# A helical minibinder against a cysteine-rich DUF2769 protein

A methionine, set in a loop among cysteines and prolines, was the landmark of this site on a DUF2769 domain-containing protein from Methanobacteriaceae. The binder was a 77-residue helical miniprotein.

Target sequence: MDKFEELIAELNELSDEDKNQRIRELEADCVCPICPTFNQCAKDAGENIFCLKEESNCINTEKGCMCPTCPFAAAYKIGVIHNFYCKRGGELKQREG

Starting binder: SFQEKYFKALKNKDLEALMELIEEFIYQQVKGDKDLAIERFKKLAEFLLKRKFKMSEETVEEKTEKYADAFVEKYLN

Predicted complex (target, then binder):
Amino acid sequence: MDKFEELIAELNELSDEDKNQRIRELEADCVCPICPTFNQCAKDAGENIFCLKEESNCINTEKGCMCPTCPFAAAYKIGVIHNFYCKRGGELKQREG
Amino acid sequence: SFQEKYFKALKNKDLEALMELIEEFIYQQVKGDKDLAIERFKKLAEFLLKRKFKMSEETVEEKTEKYADAFVEKYLN
Repeated sequence: MDKFEELIAELNELSDEDKNQRIRELEADCVCPICPTFNQCAKDAGENIFCLKEESNCINTEKGCMCPTCPFAAAYKIGVIHNFYCKRGGELKQREG
Repeated sequence: SFQEKYFKALKNKDLEALMELIEEFIYQQVKGDKDLAIERFKKLAEFLLKRKFKMSEETVEEKTEKYADAFVEKYLN
């Protein structure tokens, strides 16, 4: 089980409240808000950390992906094989094909 | 790999290694648009200095400009 799968397992063991708190802590290392593909609609909706969550309801155009330089993605060894999580779906979704 | 070098530099708080890595990344991503490359470099540098190195806003502004000048001289002149 890789580091990302371990994180998912840890989150699934938490109460909803503790899970949300853990995710807020992880969001501190998320580069999505400064990514060129991120737009005002996503900002106004409070969307981020798409790799862990799910694709955006706001993002329709891929303009470059900053995931290879994301501290969160680097720590959990994602964002290289899969990318554009904001448009294409989160890491788990993309692993399924 | 790039990601392994990047994560190691983050863990070690190796600011110079991080800046060299993001220079190369941004250059490869945005070769044909100097102004866009500078903008993307500055945003990422500012993010790292602020979020990972916990620098004050004044220090972040000063260092970001210095690193951006070096990026321009090395890759975009």

Every structure and outcome here is a computed view of the interface, and none was measured in a lab. Each design was built from, and compared with, the best one so far, called the parent.

## Around the target's T69 and P71

The F25→P/F47→Y/K52→E design came back with a predicted verdict of strongly detrimental. It had no reliable pose. In the parent, the binder's F25 had covered the target's M66, P68 and T69, F47 had rested on the target's D29, C30, V31 and P71, and K52 had formed a salt bridge with that D29. Proline could have disrupted helix 2, and glutamate would have put like charges together, so the tyrosine could not be judged separately.

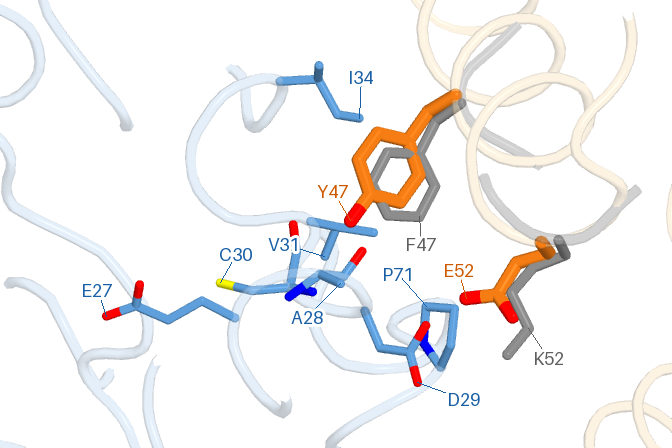
F47→Y and K52→E laid onto the parent's pose near the target's D29, V31 and P71, with old side chains gray, new ones orange and target residues blue. These views use one predicted model apiece and draw its polar contacts as dashes; the text counts only contacts that most of the models share.

With Y6→F/L15→A/E16→K included, the binder was predicted to outbind the parent, and this design replaced it. The binder's Y6 had hydrogen-bonded to the backbone of the target's T69. F6 gave up that bond, stayed against T69 and added the target's A74. The binder's L48 also reached the target's P71, while K43 eased off the target's I34. A plain ring may have suited this mostly nonpolar patch, though positions 15 and 16, both without steady target contacts, could have helped indirectly.

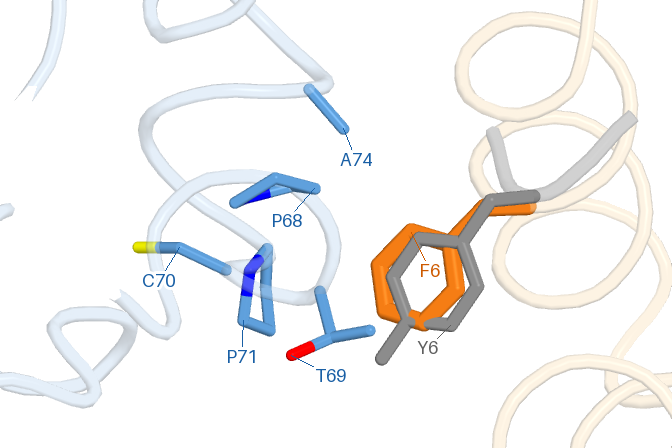
Y6→F beside the target's T69, P71 and A74.

The binder was next altered by F6→V/K43→E/L44→N, and its predicted grip loosened sharply. No dependable complex emerged. The binder's F6 had lain on the target's T69 and A74, L44 on the target's I34, M66 and T69, and K43 had only grazed I34. Shrinking the ring and making the leucine polar probably removed nonpolar cover in two places at once.

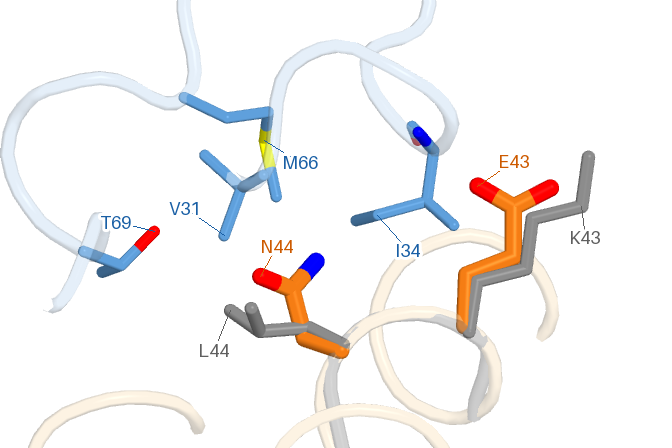
L44→N and K43→E laid onto the parent's pose near the target's V31, I34, M66 and T69.

For L10→I/F47→L, predicted affinity went far down, and the binder's placement became uncertain. Both original side chains had touched the target's P71. The replacements were still hydrophobic, which suggested that shape mattered too: leucine lacks the broad face that F47 had spread over the target's D29 to V31, and isoleucine branches closer to the backbone than leucine.

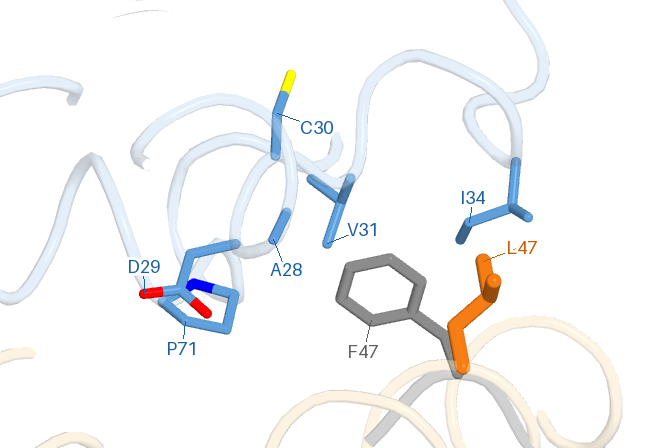
F47→L laid onto the parent's pose beside the target's D29, C30, V31 and P71.

## The flanks and the M66 loop

Put simply, Q3→D/F25→H made the modelled binder stick much less tightly. The binder's Q3 had touched the target's A74, K77 and V80 and hydrogen-bonded to the backbone of I78. The shorter aspartate, which cannot donate a hydrogen bond when charged, kept only V80. H25 retained the target's P68 and T69 but missed M66, as did the binder's I26, and L44 left the target's I34. Both regions thinned, so neither change could take the blame alone.

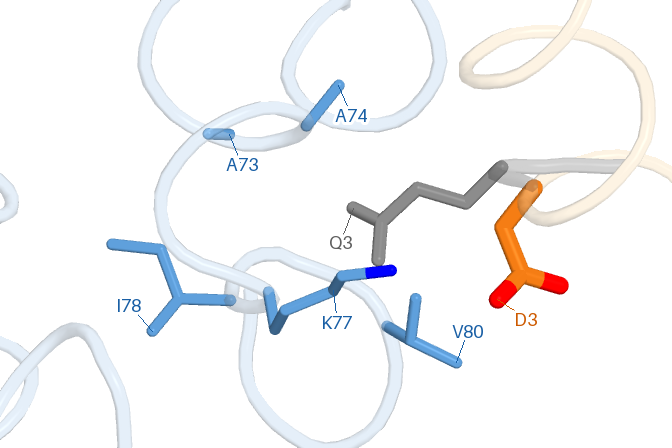
Q3→D near the target's A74, K77, I78 and V80.

The computed verdict on E20→D/I26→T was detrimental. Binder position 20 had no steady target contact with either acid. I26 had leaned on the target's M66, and the smaller, more polar threonine made no lasting contact. Lost cover on the methionine was a plausible cause, although aspartate is also a poorer helix former than glutamate.

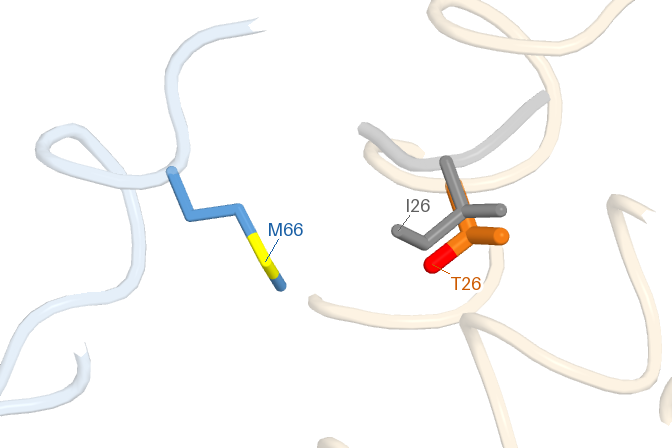
I26→T next to the target's M66.

As long as it carried F47→E/R51→Y, the binder was expected to fall far short of the parent. No convincing pose was found. Glutamate put a negative charge where the binder's F47 had lain against the target's V31, P71 and acidic D29, probably a poor match. Tyrosine replaced the arginine that had hydrogen-bonded to the backbone of the target's A28.

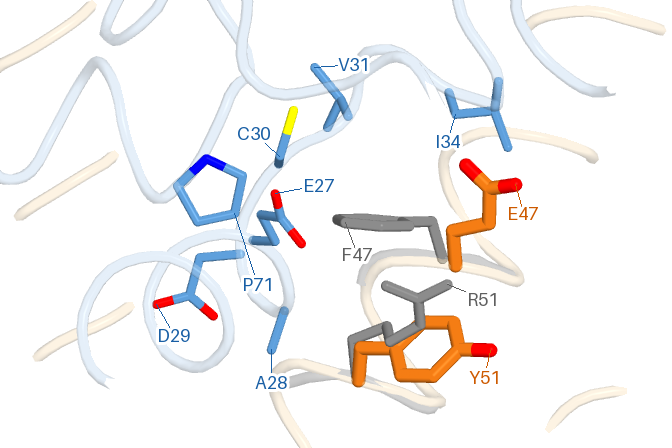
F47→E and R51→Y laid onto the parent's pose near the target's A28, D29, V31 and P71.

Another design introduced L10→V/F25→P/F47→K, and the modelled hold weakened drastically. Its docking was too uncertain to read contacts from. Valine shortened a side chain that had reached the target's P71, proline removed the ring over the target's M66, P68 and T69, and lysine brought charge to the largely nonpolar seat of the binder's F47. Any of these might have been enough.

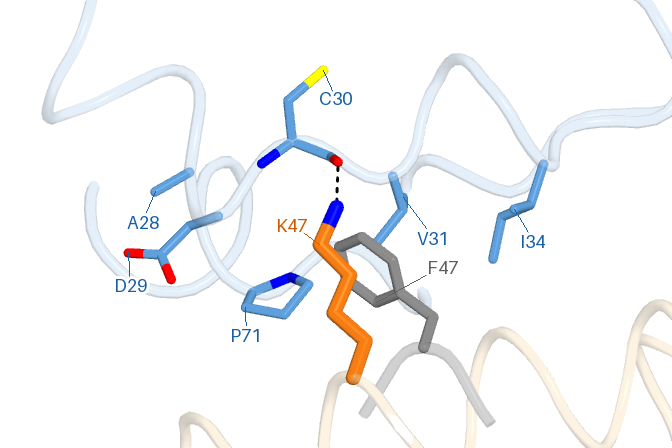
F47→K by the target's D29, V31 and P71.

With V30→L/R40→T, predicted affinity went up, and this design became the parent. The binder's R40 had touched the target's P36 and hydrogen-bonded to the backbone of K63. Now L30 reached P36, which valine had not, and T40 settled against the target's M66. The binder's Q29 also met M66 as I26 and L44 left it, and F47 lost the target's C30. The binder's F2 and I22 picked up the target's P68 and T69, respectively. The pair seemed to trade a hydrogen bond from a long, flexible side chain for compact packing.

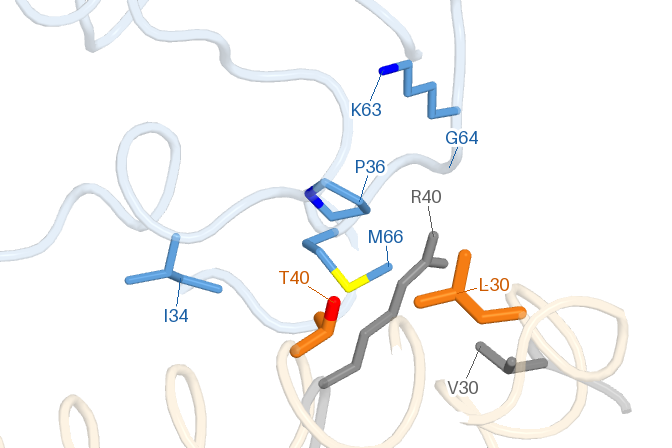
R40→T and V30→L near the target's P36, K63 and M66.

In short, L36→F/F47→N/K52→E left the binder far less sticky in the prediction, with no trustworthy pose. The binder's L36 had rested on the target's P36, where a larger ring may not have fitted. Asparagine offered a small polar group in place of F47's cover of the target's V31 and P71, and glutamate again removed a positive partner of the target's D29.

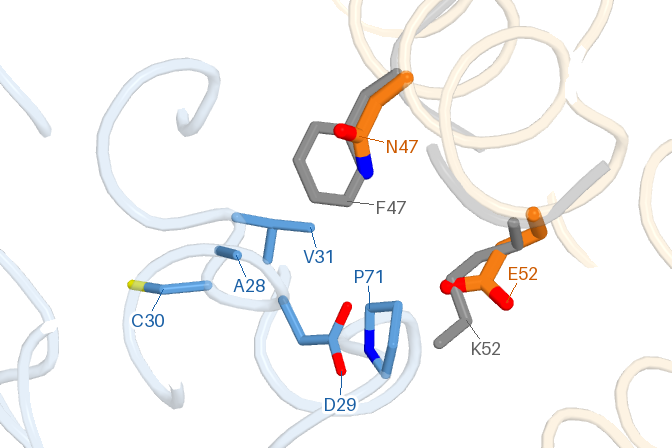
F47→N and K52→E laid onto the parent's pose near the target's D29, V31 and P71.

## Along the target's C65 to V80

F2→V/Q3→I/K43→W drew a strongly unfavorable predicted verdict. The complex could not be placed with confidence. The binder's F2 had covered the target's P68 and T69, a long reach for valine. Isoleucine had no side-chain amide for the bond Q3 had made to the target's I78 backbone, and tryptophan added considerable bulk where K43 had met the target's I34.

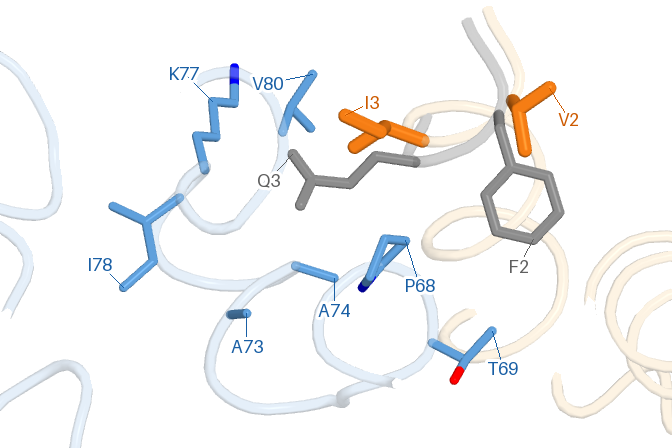
Q3→I and F2→V laid onto the parent's pose near the target's P68, T69, A74 and I78.

Given E23→S/F25→H/A70→E, the binder was expected to outperform the parent, and these changes were carried forward. Binder positions 23 and 70 made no steady target contact before or after. H25 kept phenylalanine's contacts with the target's M66, P68 and T69 and added a hydrogen bond to the C65 backbone. The binder's Q3 regained the target's K77, F6 reached the target's P71, and L44 shifted from the target's T69 to V31.

A ring with polar nitrogens plausibly suited a loop with exposed backbone. The same histidine had made no such bond alongside D3 in an earlier parent, so its value probably depended on its surroundings.

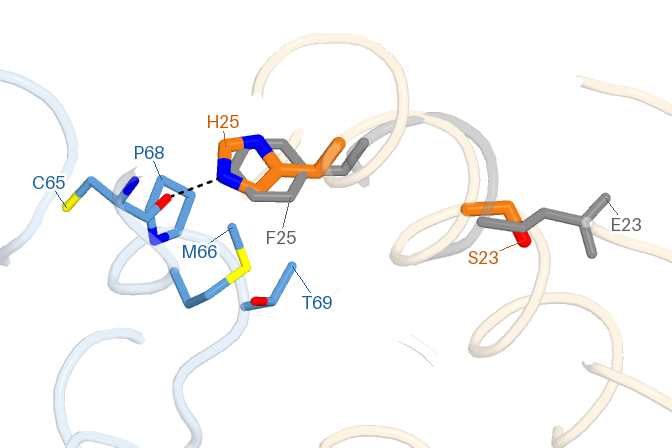
F25→H and E23→S, with the target's C65, M66, P68 and T69.

The binder was then changed by F6→Y/H25→F/E73→K, and its computed grip slackened greatly. Y6 recovered the hydrogen bond to the target's T69 backbone but lacked F6's contacts with the target's C70 and P71. F25 kept the packing and lost the bond to the target's C65. The binder's L44 returned to the target's T69, while position 73 stayed off the interface. As before, the version with tyrosine did worse despite its hydrogen bond, though it was never changed alone.

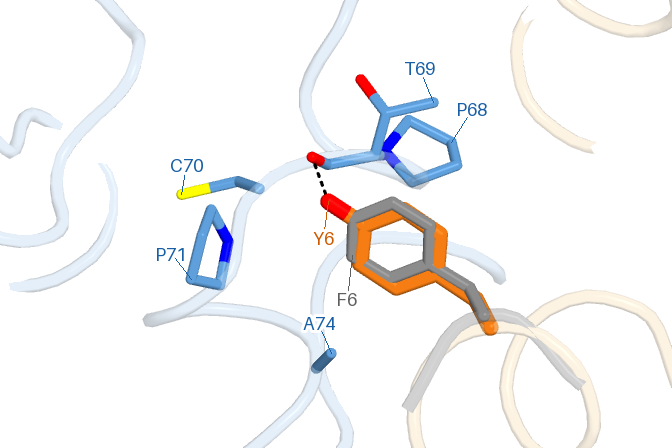
F6→Y against the target's T69, C70, P71 and A74.

## Between the target's P36 and K77

For F7→E/H25→F/L30→S, expected affinity was down. The binder's E7 formed a salt bridge with the target's K77 but gave up F7's packing on the target's A74 and A75, and Q3 lost K77. F25 again lacked the bond to the target's C65, and S30 fell short of the target's P36. The binder's I22 and Q29 also lost packing contacts. One new charge pair apparently could not pay for all that.

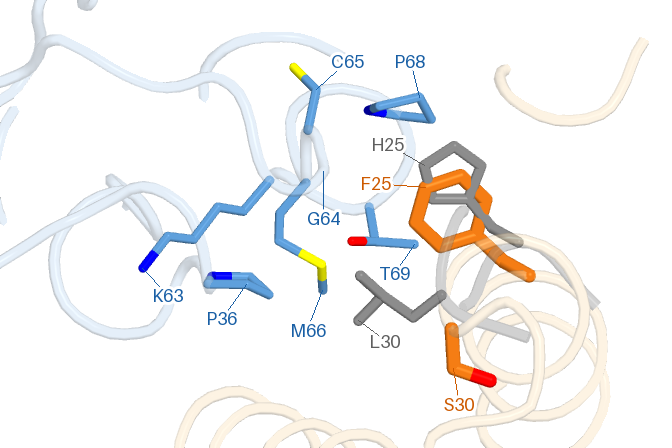
H25→F and L30→S near the target's P36, C65 and M66.

Simply put, I22→V/L44→Y weakened predicted binding. V22 still touched the target's T69, and Y44 extended leucine's contacts with the target's V31 and I34 to M66 and T69. However, the binder's Q3, Q29 and L48 lost the target's K77, M66 and P71, respectively. The large ring may have nudged its neighbors away, but the contacts did not settle the cause.

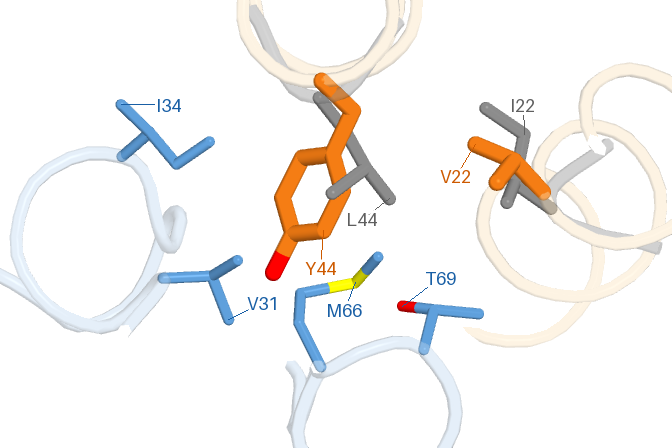
L44→Y and I22→V, with the target's V31, I34, M66 and T69.

The prediction for H25→F/L30→V/T40→R was unfavorable. All three restored starting residues. R40 recovered the target's P36 and the K63 backbone bond, and the binder's L44 and F47 regained old contacts. But V30 missed P36, F25 lacked the bond to the target's C65, F2 left the target's P68, and F6 left the target's C70 and P71. This supported H25, L30 and T40 as a group without separating them.

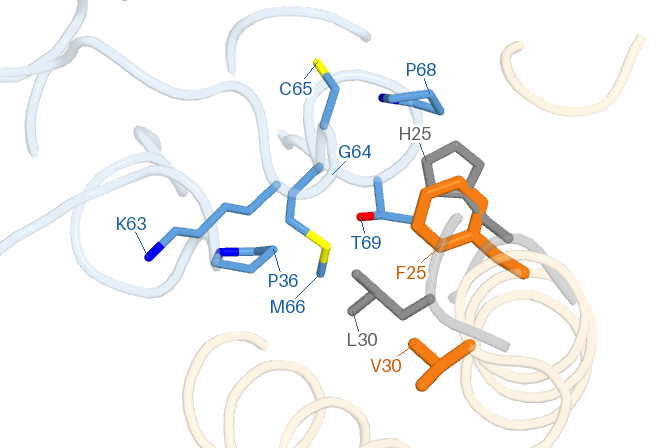
H25→F and L30→V near the target's P36, C65, M66 and P68.

## What the target wanted

The best design combined Y6→F/L15→A/E16→K, V30→L/R40→T and E23→S/F25→H/A70→E. It was predicted to bind far better than the start, with a confidently modelled interface.

Final binder: SFQEKFFKALKNKDAKALMELISEHIYQQLKGDKDLAIETFKKLAEFLLKRKFKMSEETVEEKTEKYADEFVEKYLN

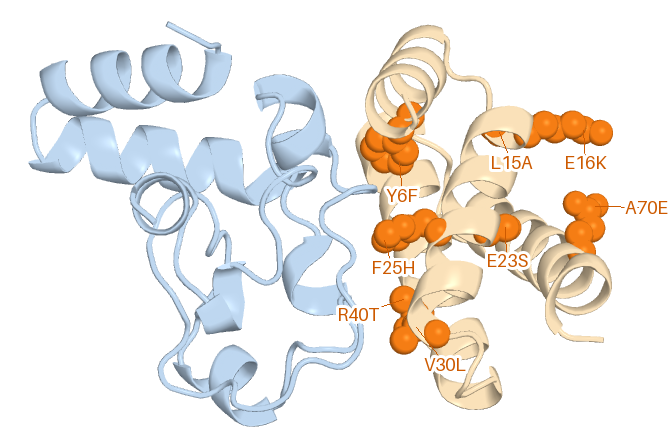
The final complex, with the target pale blue, the binder pale orange and side chains that differ from the start as orange spheres.

The predictions favored nonpolar cover over the target's P68 to A75, supplied by the binder's F2, F6, F7, L10 and L48. They also favored F47 across the target's V31 and P71: every design replacing it fared far worse, though each carried other changes. Leucines suited binder positions 30 and 36 on the target's P36, and position 44 on its V31 and I34, with a compact T40 against its M66.

The favored polar groups had specific partners. The binder's H25 and Q29 bonded to the target's C65 backbone, Q3 to its I78 backbone, and R51 and K52 paired with its D29.

The predictions argued against proline in helix 2, acids facing the target's D29, and shrinking or charging the hydrophobic side chains at the interface. Extra bulk, hydrogen bonds or salt bridges were no guarantee of improvement when packing was lost elsewhere.